Antibody Fv variants against Mu-like prophage protein gp16

The target was Mu-like prophage protein gp16 from Bacillota.

Target sequence: MKISYDQIKKIFALAREAGLDNEVLHELVTAVTGSESIKALTKRQGIRVIDRLNQILGHTTTADRATGKQVWQINKLAEELGWKDNPRRLRGFLENRQGVSHPRYLKFSQASDVIEALKAMKKRMQREAAGSGKTP

Starting Fv, numbered sequentially along each chain: VH: EVQLVESGAEVKKPGSSVKVSCKASGYTIYFTPMHWVRQAPGQGLEWMGGILPVLDATYYAQKFQGRVTITADESTSTAYMELSSLRSEDTAVYYCARRVNSHNIESGVWGQGTTVTVSS VL: QSALTQPASVSGSLGQSVTISCTGTSSYDIRNGRVSWYQQHPGKAPNLMIYESNRPSGVSNRFSGSKSGNTASLTISGLQAEDEADYYCSSSVNLRLWVFGGGTKLTVL

In silico complex, binder last:
């Protein structure tokens, strides 16, 4: 009934892939299981932690939600487009294209589409800046 | 480069509230805890609380429980700390900070501080 | 009262070494916590100098940290004028608590 060594290795590997430090991982474990110790988990609790980490990474599709990495990328691209001081601009973009008010409400596929659209906009902005020389 | 830039100084009357913002750049706030620490004039550092957006989790020091609210807006990369029912002893510099962690010793970054003065 | 105890002040001459202590109290046992040391010049935000026994890049190797039992120590060798500042230790074990010492004013003579 105790968590296996393979489950422990998988948890740390998935956390590393998601970019979670140890403090964040332990908070996730506590939120999912109520236990503060990974080594004290049951085998079932280990499965629940792995499932949550896969959900964060977008590996499990039942919730079909955008990953934290995708949400981060969307916010980063919006910043690079100069939208950081105007949050309504990103909101309007999302509402017009995907029908949601915030990146956290996107499904995985919607977030992927948004990321590609924002990348294309950034690339066009960079070409226009280069083409206009030093007079934007 | 990782930066935390806080909102400007505030002068408040007793009984009112203050909300300080902390704009993060160079990293995502979604995965990383953001903390708030204050320092009264001539005094030491005092942790107020923090937030971890990926888990929708907030943490408050017992002293501030019930008066402090910490939030984050991932779309603008901004964290907020609101302190209500202000008193003169709440006069302090308020810092947002990333606490250093074992995976990246370079991760410990502080905002420049926001001076909040509470006076009648 | 601070959860961690530091001396209020420490002094040393240029070129000498000083050690600043940080001891856990009945309210916080530092043995299981991760200890950090911050330098703060007047009017500035704190700056991380030591995490456990490790230095961030850009921090002089004159700064070192250690922990023995319920006491952590910051040692500054080869004292320079710019080392004159306030120094804080801090400790945490999780996201629910972050404690600080009361601070130590270092005077360089």
């Amino acid at each position: 009934m105790k968590i296996s060594y393979d489950q422990i290795k998988k948890i740390f590997a998935l956390a590393r892939e998601a970019g979670l430090d140890n403090e964040v991982l332990h908070e996730l474990v506590t939120a999912v299981t109520g236990s503060e110790s990974i080594k004290a988990l049951t085998k079932r609790q280990g499965i629940r932690v792995i499932d949550r980490l896969n959900q964060i990474l977008g590996h499990t599709t039942t919730a079909d939600r955008a990953t934290g990495k995708q949400v981060w990328q969307i916010n980063k691209l919006a910043e690079e487009l100069g939208w950081k001081d105007n949050p309504r601009r990103l909101r309007g973009f999302l509402e017009n294209r995907q029908g949601v008010s915030h990146p956290r409400y996107l499904k995985f596929s919607q977030a992927s589409d948004v990321i590609e659209a924002l990348k294309a906009m950034k690339k066009r902005m960079q070409r226009e800046a280069a083409g206009s020389g030093k007079t934007p | 480069e990782v930066q935390l830039v806080e909102s400007g100084a505030e002068v408040k009357k007793p009984g009112s509230s203050v909300k300080v913002s902390c704009k993060a750049s160079g990293y995502t706030i979604y995965f990383t805890p953001m903390h708030w620490v204050r320092q009264a004039p001539g005094q030491g550092l005092e942790w107020m609380g923090g937030i971890l957006p990926v888990l929708d989790a907030t943490y408050y020091a017992q002293k501030f429980q019930g008066r402090v609210t910490i939030t984050a807006d991932e779309s603008t990369s901004t964290a907020y700390m609101e302190l209500s029912s202000l008193r003169s002893e709440d006069t302090a510099v308020y810092y947002c900070a990333r606490r250093v962690n074992s995976h990246n010793i370079e991760s410990g970054v502080w905002g420049q501080g926001t001076t909040v003065t509470v006076s009648s | 009262q601070s959860a961690l105890t530091q001396p209020a002040s420490v002094s040393g001459s240029l070129g000498q070494s000083v050690t600043i202590s940080c001891t856990g109290t009945s309210s916080y046992d530092i043995r299981n916590g991760r200890v950090s040391w911050y330098q703060q010049h007047p009017g500035k935000a704190p700056n991380l100098m030591i995490y456990e026994s490790n230095r961030p890049s850009g921090v002089s190797n004159r700064f070192s940290g250690s922990k023995s039992g319920n006491t952590a120590s910051l040692t500054i060798s080869g004292l320079q004028a710019e080392d004159e500042a306030d120094y804080y230790c801090s400790s945490s074990v999780n996201l629910r608590l972050w404690v600080f010492g009361g601070g130590t004013k270092l005077t360089v003579l």

All structures and outcomes below were computational predictions, and none was measured in an assay.

Design 1. Heavy V54Y with light N94H was predicted to leave binding about unchanged from the parent, here the starting Fv. In CDR-H2, heavy Val54 had rested against target Ile56, and the larger tyrosine reached target Leu28 and Arg52 as well. Light residue 94, in CDR-L3, only grazed target Glu23 as either asparagine or histidine. The Fv shifted, bringing heavy Leu55 against target Ala31 but taking heavy His103 off target Asp21, so gains and losses may have cancelled. Neither edit was kept.

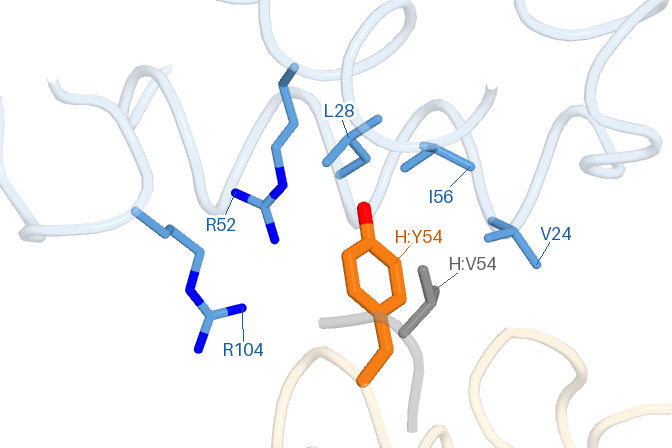
Heavy V54Y near target Leu28, Arg52 and Ile56, with the old side chain in gray, the new one in orange and target residues in blue. Here and below, any dashes link polar atoms that lie close in one sampled model; a bond that most other predictions lack is treated as absent in the text.

Design 2. The variant carrying heavy P33M and H103D was predicted to bind more tightly than the parent. Heavy Pro33 in CDR-H1 had lain against target Val24, whereas methionine found no stable partner. Heavy His103 in CDR-H3 had leaned on target Asp21, which the aspartate scarcely reached. The Fv settled differently, and light Leu95 gained contact with target Val24. Since both edited positions lost contact, their own interactions did not explain the improvement, which may have come from the repositioning. Both edits were carried forward.

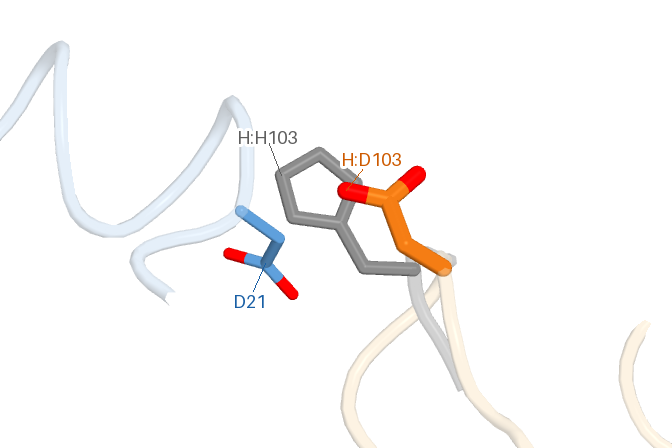
Heavy H103D beside target Asp21, with the old binder superimposed on the new pose.

Design 3. Modelling of heavy N101Y with S102Y indicated essentially unaltered binding. In the parent CDR-H3, heavy Asn101 lay against target Asp21, and heavy Ser102 formed a backbone hydrogen bond with the same residue. After a shift in pose, heavy Tyr101 only brushed that aspartate, while heavy Tyr102 lay over target Leu20 and Asp21. The new aromatic packing appeared to replace the old interactions without improving on them, and the parent was retained.

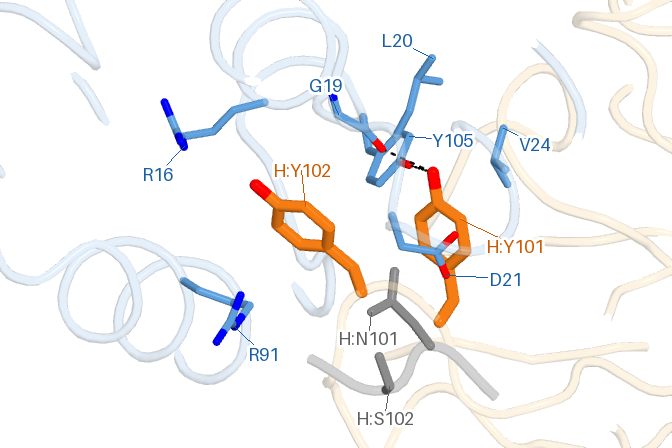
Heavy N101Y and S102Y near target Gly19, Leu20 and Asp21, with the old binder superimposed on the new pose.

Design 4. Heavy L55F with light N94S was expected to weaken binding greatly. Heavy Leu55 in CDR-H2 had fitted against target Glu27 and Leu28, while light Asn94 had been at the margin of target Glu23. The variant could not be placed reliably on the target, so its contacts were unknown. A rigid phenyl ring may have been too bulky for the helical surface that leucine occupied, although the two edits were not separated. Both were discarded.

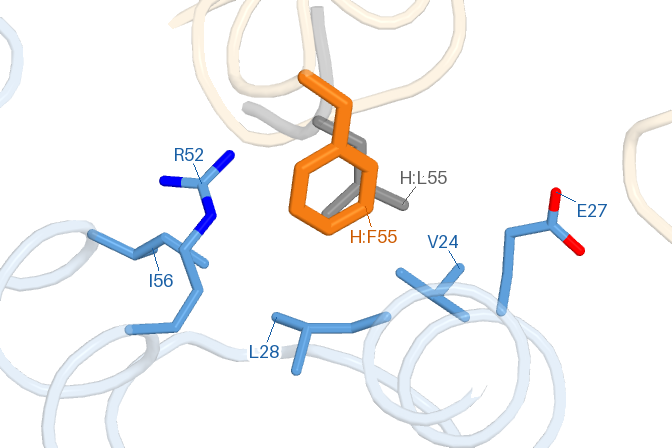
Heavy L55F near target Val24, Glu27 and Leu28, with the variant superimposed on the parent's pose.

Design 5. Compared with the parent, the heavy T28H and L52W variant was predicted to bind far more weakly. Heavy Thr28 in CDR-H1 had made no lasting contact, whereas heavy Leu52 in CDR-H2 had formed a hydrophobic contact with target Val24. No dependable arrangement of the complex emerged. Crowding by the large indole was the likelier cause, because only that edit replaced a contacting residue. The parent stood.

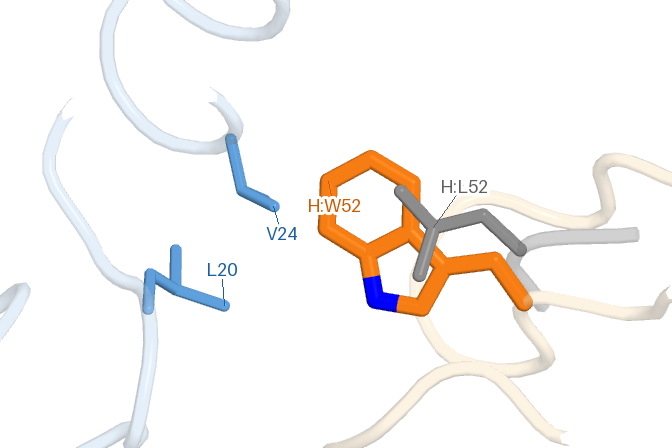
Heavy L52W with target Leu20 and Val24.

Design 6. For light V93A with L95I, both in CDR-L3, the model gave about the same binding as for the parent. Alanine gave up the marginal contact between light Val93 and target Glu23. Despite some movement of the Fv, light Ile95 covered target Glu23, Val24 and Glu27 just as leucine had. This face of the target helix seemed to accept either aliphatic isomer. The edits were not carried forward.

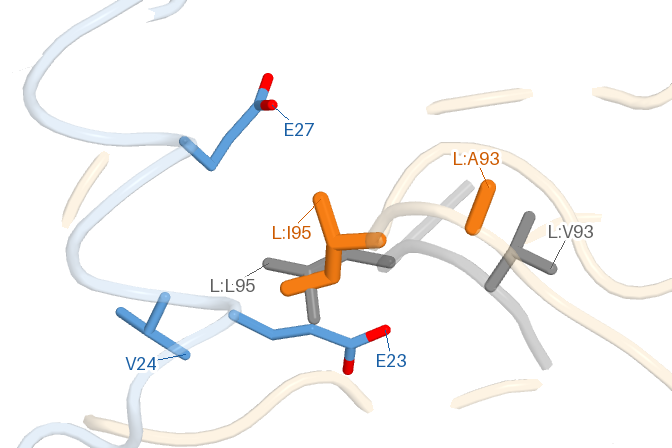
Light V93A and L95I with target Glu23, Val24 and Glu27.

Design 7. Heavy Y30F with F31T, both in CDR-H1, was predicted to strengthen binding greatly. In the parent, heavy Tyr30 had no consistent partner, and heavy Phe31 sat against target Ala18 and Ile56. In the variant, the smaller heavy Thr31 met target Leu20, and heavy Phe30 spread across target Ile56, His59 and Thr60. The pose changed, and heavy Tyr59 lost its hydrogen bond to target Glu27. Shrinking one side chain plausibly let the neighbouring ring settle onto the target helix, but neither edit was tested alone. This design became the parent.

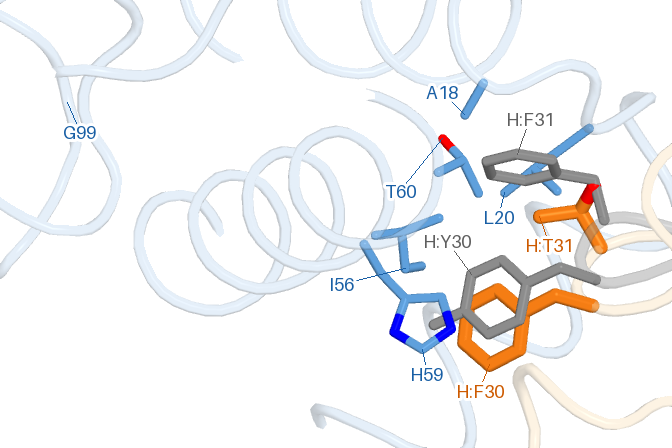
Heavy Y30F and F31T with target Ala18, Leu20, Ile56, His59 and Thr60.

Design 8. Against that parent, the heavy F30Y and light L95V variant was computed to bind more tightly. The restored heavy Tyr30 left target Ile56 but stayed on target His59 and Thr60, polar residues compatible with a phenolic ring. Light Leu95 had contacted target Glu23 and Glu27, and the shorter valine added target Val24. Backbone hydrogen bonds from light residues 94 and 95 to target Glu23 disappeared, while heavy Tyr59 again lay against target Glu27 and hydrogen-bonded to it. A closer fit along this helix may have contributed, although the gain could not be assigned to either edit. Both were carried forward.

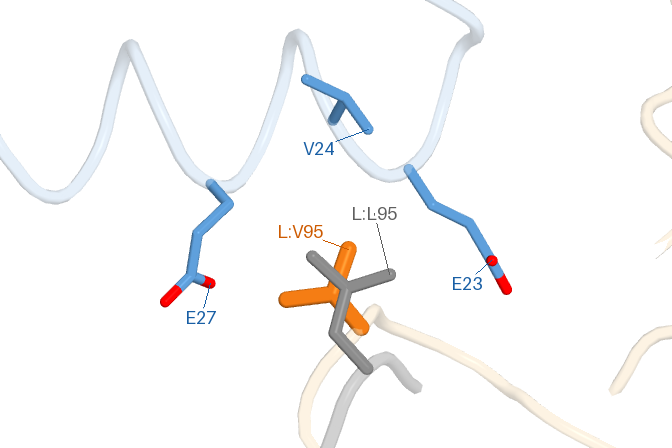
Light L95V with target Glu23, Val24 and Glu27.

Design 9. Modelling of heavy Y30R with light N94S indicated impaired binding. Heavy Arg30 gave up the tyrosine's contacts with target His59 and Thr60 and merely skimmed target Ile56. The framework residue heavy Glu74 also lost its hydrogen bond and packing with target His59. Light residue 94 remained peripheral to target Glu23, so the decline more probably reflected the exchange of a flat ring for a flexible, charged side chain. The parent was retained.

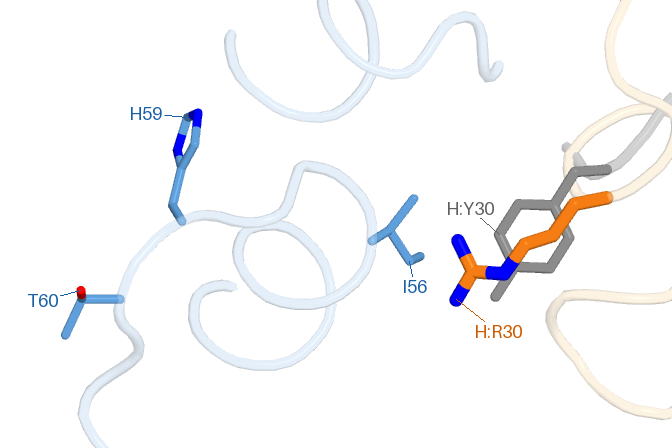
Heavy Y30R with target Ile56, His59 and Thr60.

Design 10. Light S92D with V95W was expected to weaken binding severely. Light Ser92 in CDR-L3 had hydrogen-bonded to target Glu23, but aspartate, which lacks the donor hydroxyl and shares the glutamate's charge, held no contact. Light Trp95 still met target Glu23 and Glu27 but lost target Val24. Elsewhere, heavy Tyr30 no longer rested on target Thr60, nor heavy Tyr59 on target Glu27. Charge repulsion and excess bulk were both plausible causes, and neither edit was kept.

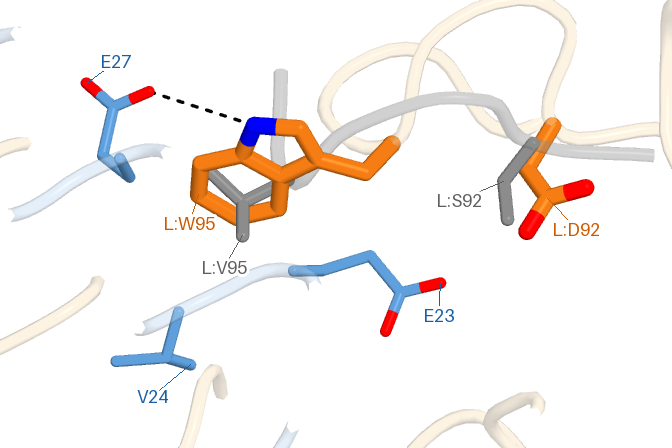
Light S92D and V95W with target Glu23, Val24 and Glu27.

Design 11. The heavy R99K and light R34Q variant was predicted to bind about as well as the parent. In CDR-H3, lysine preserved the salt bridge that heavy Arg99 had made with target Glu23, suggesting that positive charge mattered more than the guanidinium group itself. Light Arg34 in CDR-L1 had paired with that glutamate in the starting Fv but was disengaged in this parent, as was the glutamine that replaced it. The parent was unchanged.

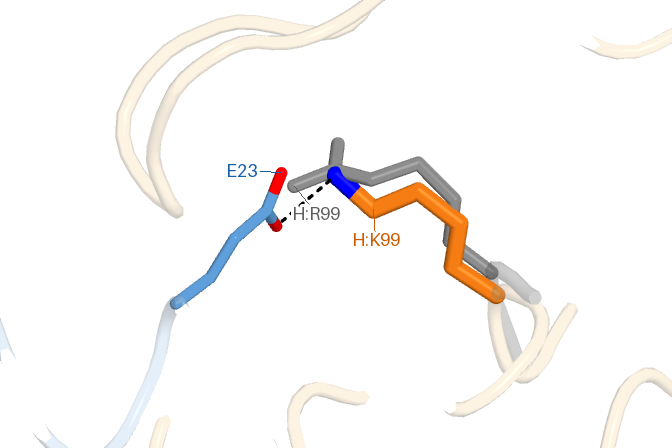
Heavy R99K with target Glu23.

Design 12. For heavy L55Y with S102Y, the model gave greatly impaired binding. Heavy Tyr55 kept the leucine's contacts with target Glu27 and Leu28, and also touched target Val24 and hydrogen-bonded to its backbone. Heavy Tyr102 packed against and hydrogen-bonded to target Asn22, which serine had hardly reached. However, the Fv moved, separating heavy Tyr30 from target His59 and Thr60 and breaking the hydrogen bond from heavy Glu74 to target His59. The local gains apparently did not repay these losses. Designs 3 and 4, although built on an earlier parent, pointed to the ring at heavy position 55 as the likelier cause. Both edits were dropped.

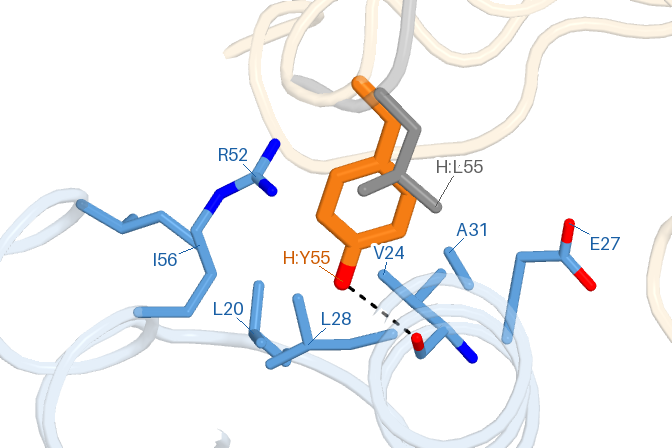
Heavy L55Y with target Val24, Glu27, Leu28 and neighbouring residues.

Design 13. Heavy Y30S with L52Q was predicted to weaken binding greatly. Serine removed the ring that had covered target His59 and Thr60, and glutamine put a polar amide where heavy Leu52 had met target Val24. The variant's placement was too uncertain for new contacts to be assigned. Loss of packing at either site, or both, could have been responsible, and the parent stood.

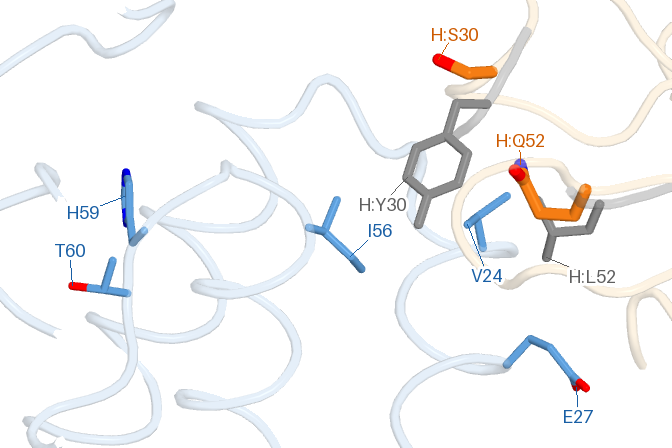
Heavy Y30S and L52Q with target Val24, Glu27, Ile56, His59 and Thr60.

Design 14. Relative to the parent, the heavy Y59N and light S92G variant was computed to bind more weakly. Heavy Tyr59 in CDR-H2 had provided packing and a hydrogen bond to target Glu27, and light Ser92 a hydrogen bond to target Glu23. Neither replacement engaged the target, presumably because asparagine was too short and glycine had no side chain. Light Val95 also left target Val24, and heavy Asp103 approached the like-charged target Asp21. Any of these changes may have contributed, and the edits were not kept.

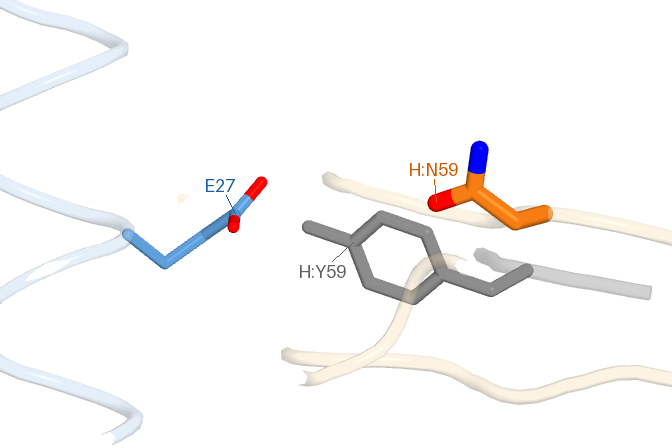
Heavy Y59N with target Glu27.

Design 15. Modelling of heavy Y30E with N101D indicated impaired binding. Heavy Glu30 formed a salt bridge with target Arg104 in place of the tyrosine's packing on target His59 and Thr60, and heavy Glu74 disengaged from that histidine. Heavy Asp101 stayed against target Asp21, as asparagine had, but now put two negative charges together. Light Arg96 gained a salt bridge with target Glu36. The new ion pairs seemingly failed to offset the lost packing and added repulsion, and the parent was retained.

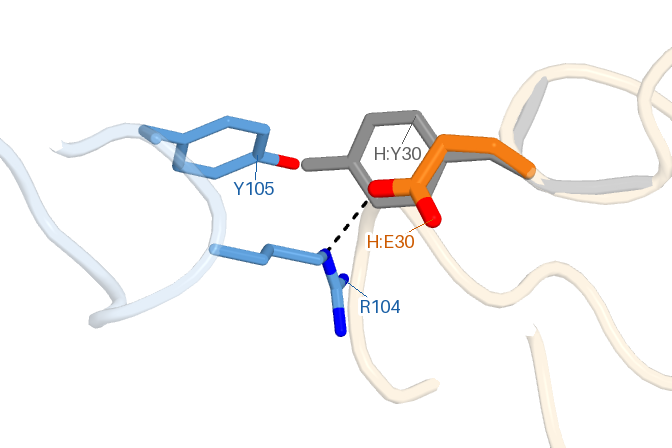
Heavy Y30E with target Arg104 and Tyr105, with the old binder superimposed on the new pose.

Design 8 ranked best overall, with a confidently modelled interface and far stronger predicted binding than the starting Fv. Its net edits were heavy F31T, P33M and H103D and light L95V, heavy position 30 having returned to tyrosine.

Final sequence: VH: EVQLVESGAEVKKPGSSVKVSCKASGYTIYTTMMHWVRQAPGQGLEWMGGILPVLDATYYAQKFQGRVTITADESTSTAYMELSSLRSEDTAVYYCARRVNSDNIESGVWGQGTTVTVSS VL: QSALTQPASVSGSLGQSVTISCTGTSSYDIRNGRVSWYQQHPGKAPNLMIYESNRPSGVSNRFSGSKSGNTASLTISGLQAEDEADYYCSSSVNVRLWVFGGGTKLTVL

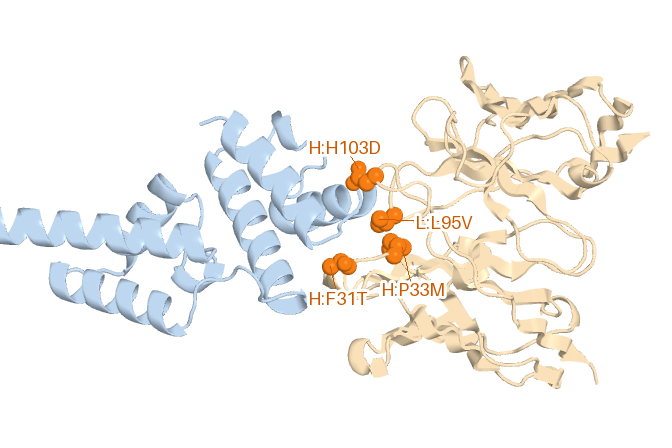
The final complex, with the target in pale blue, the binder in pale orange and side chains that differ from the start as orange spheres.

Because edits came in pairs, preferences at single positions remained inferences. Against the target helix bearing Val24 and Leu28, the predictions favored moderately sized aliphatic residues: leucine at heavy 52 and 55, and valine at light 95, where leucine and isoleucine also fitted. For the surrounding acids they favored positive or neutral polar partners: arginine or lysine at heavy 99 and serine at light 92 for target Glu23, heavy Tyr59 and light Arg96 for target Glu27, and heavy Asn101 for target Asp21. At target His59 and Thr60 they favored an aromatic ring at heavy 30, supported by heavy Glu74, with the small heavy Thr31 on target Leu20 and heavy Val54 on target Ile56. They disfavored designs with aromatic bulk at heavy 52, heavy 55 or light 95, acids at light 92 or heavy 101, or no ring at heavy 30. Extra hydrogen bonds and salt bridges did not rescue predicted binding when the contacts with target His59 and Thr60 were lost.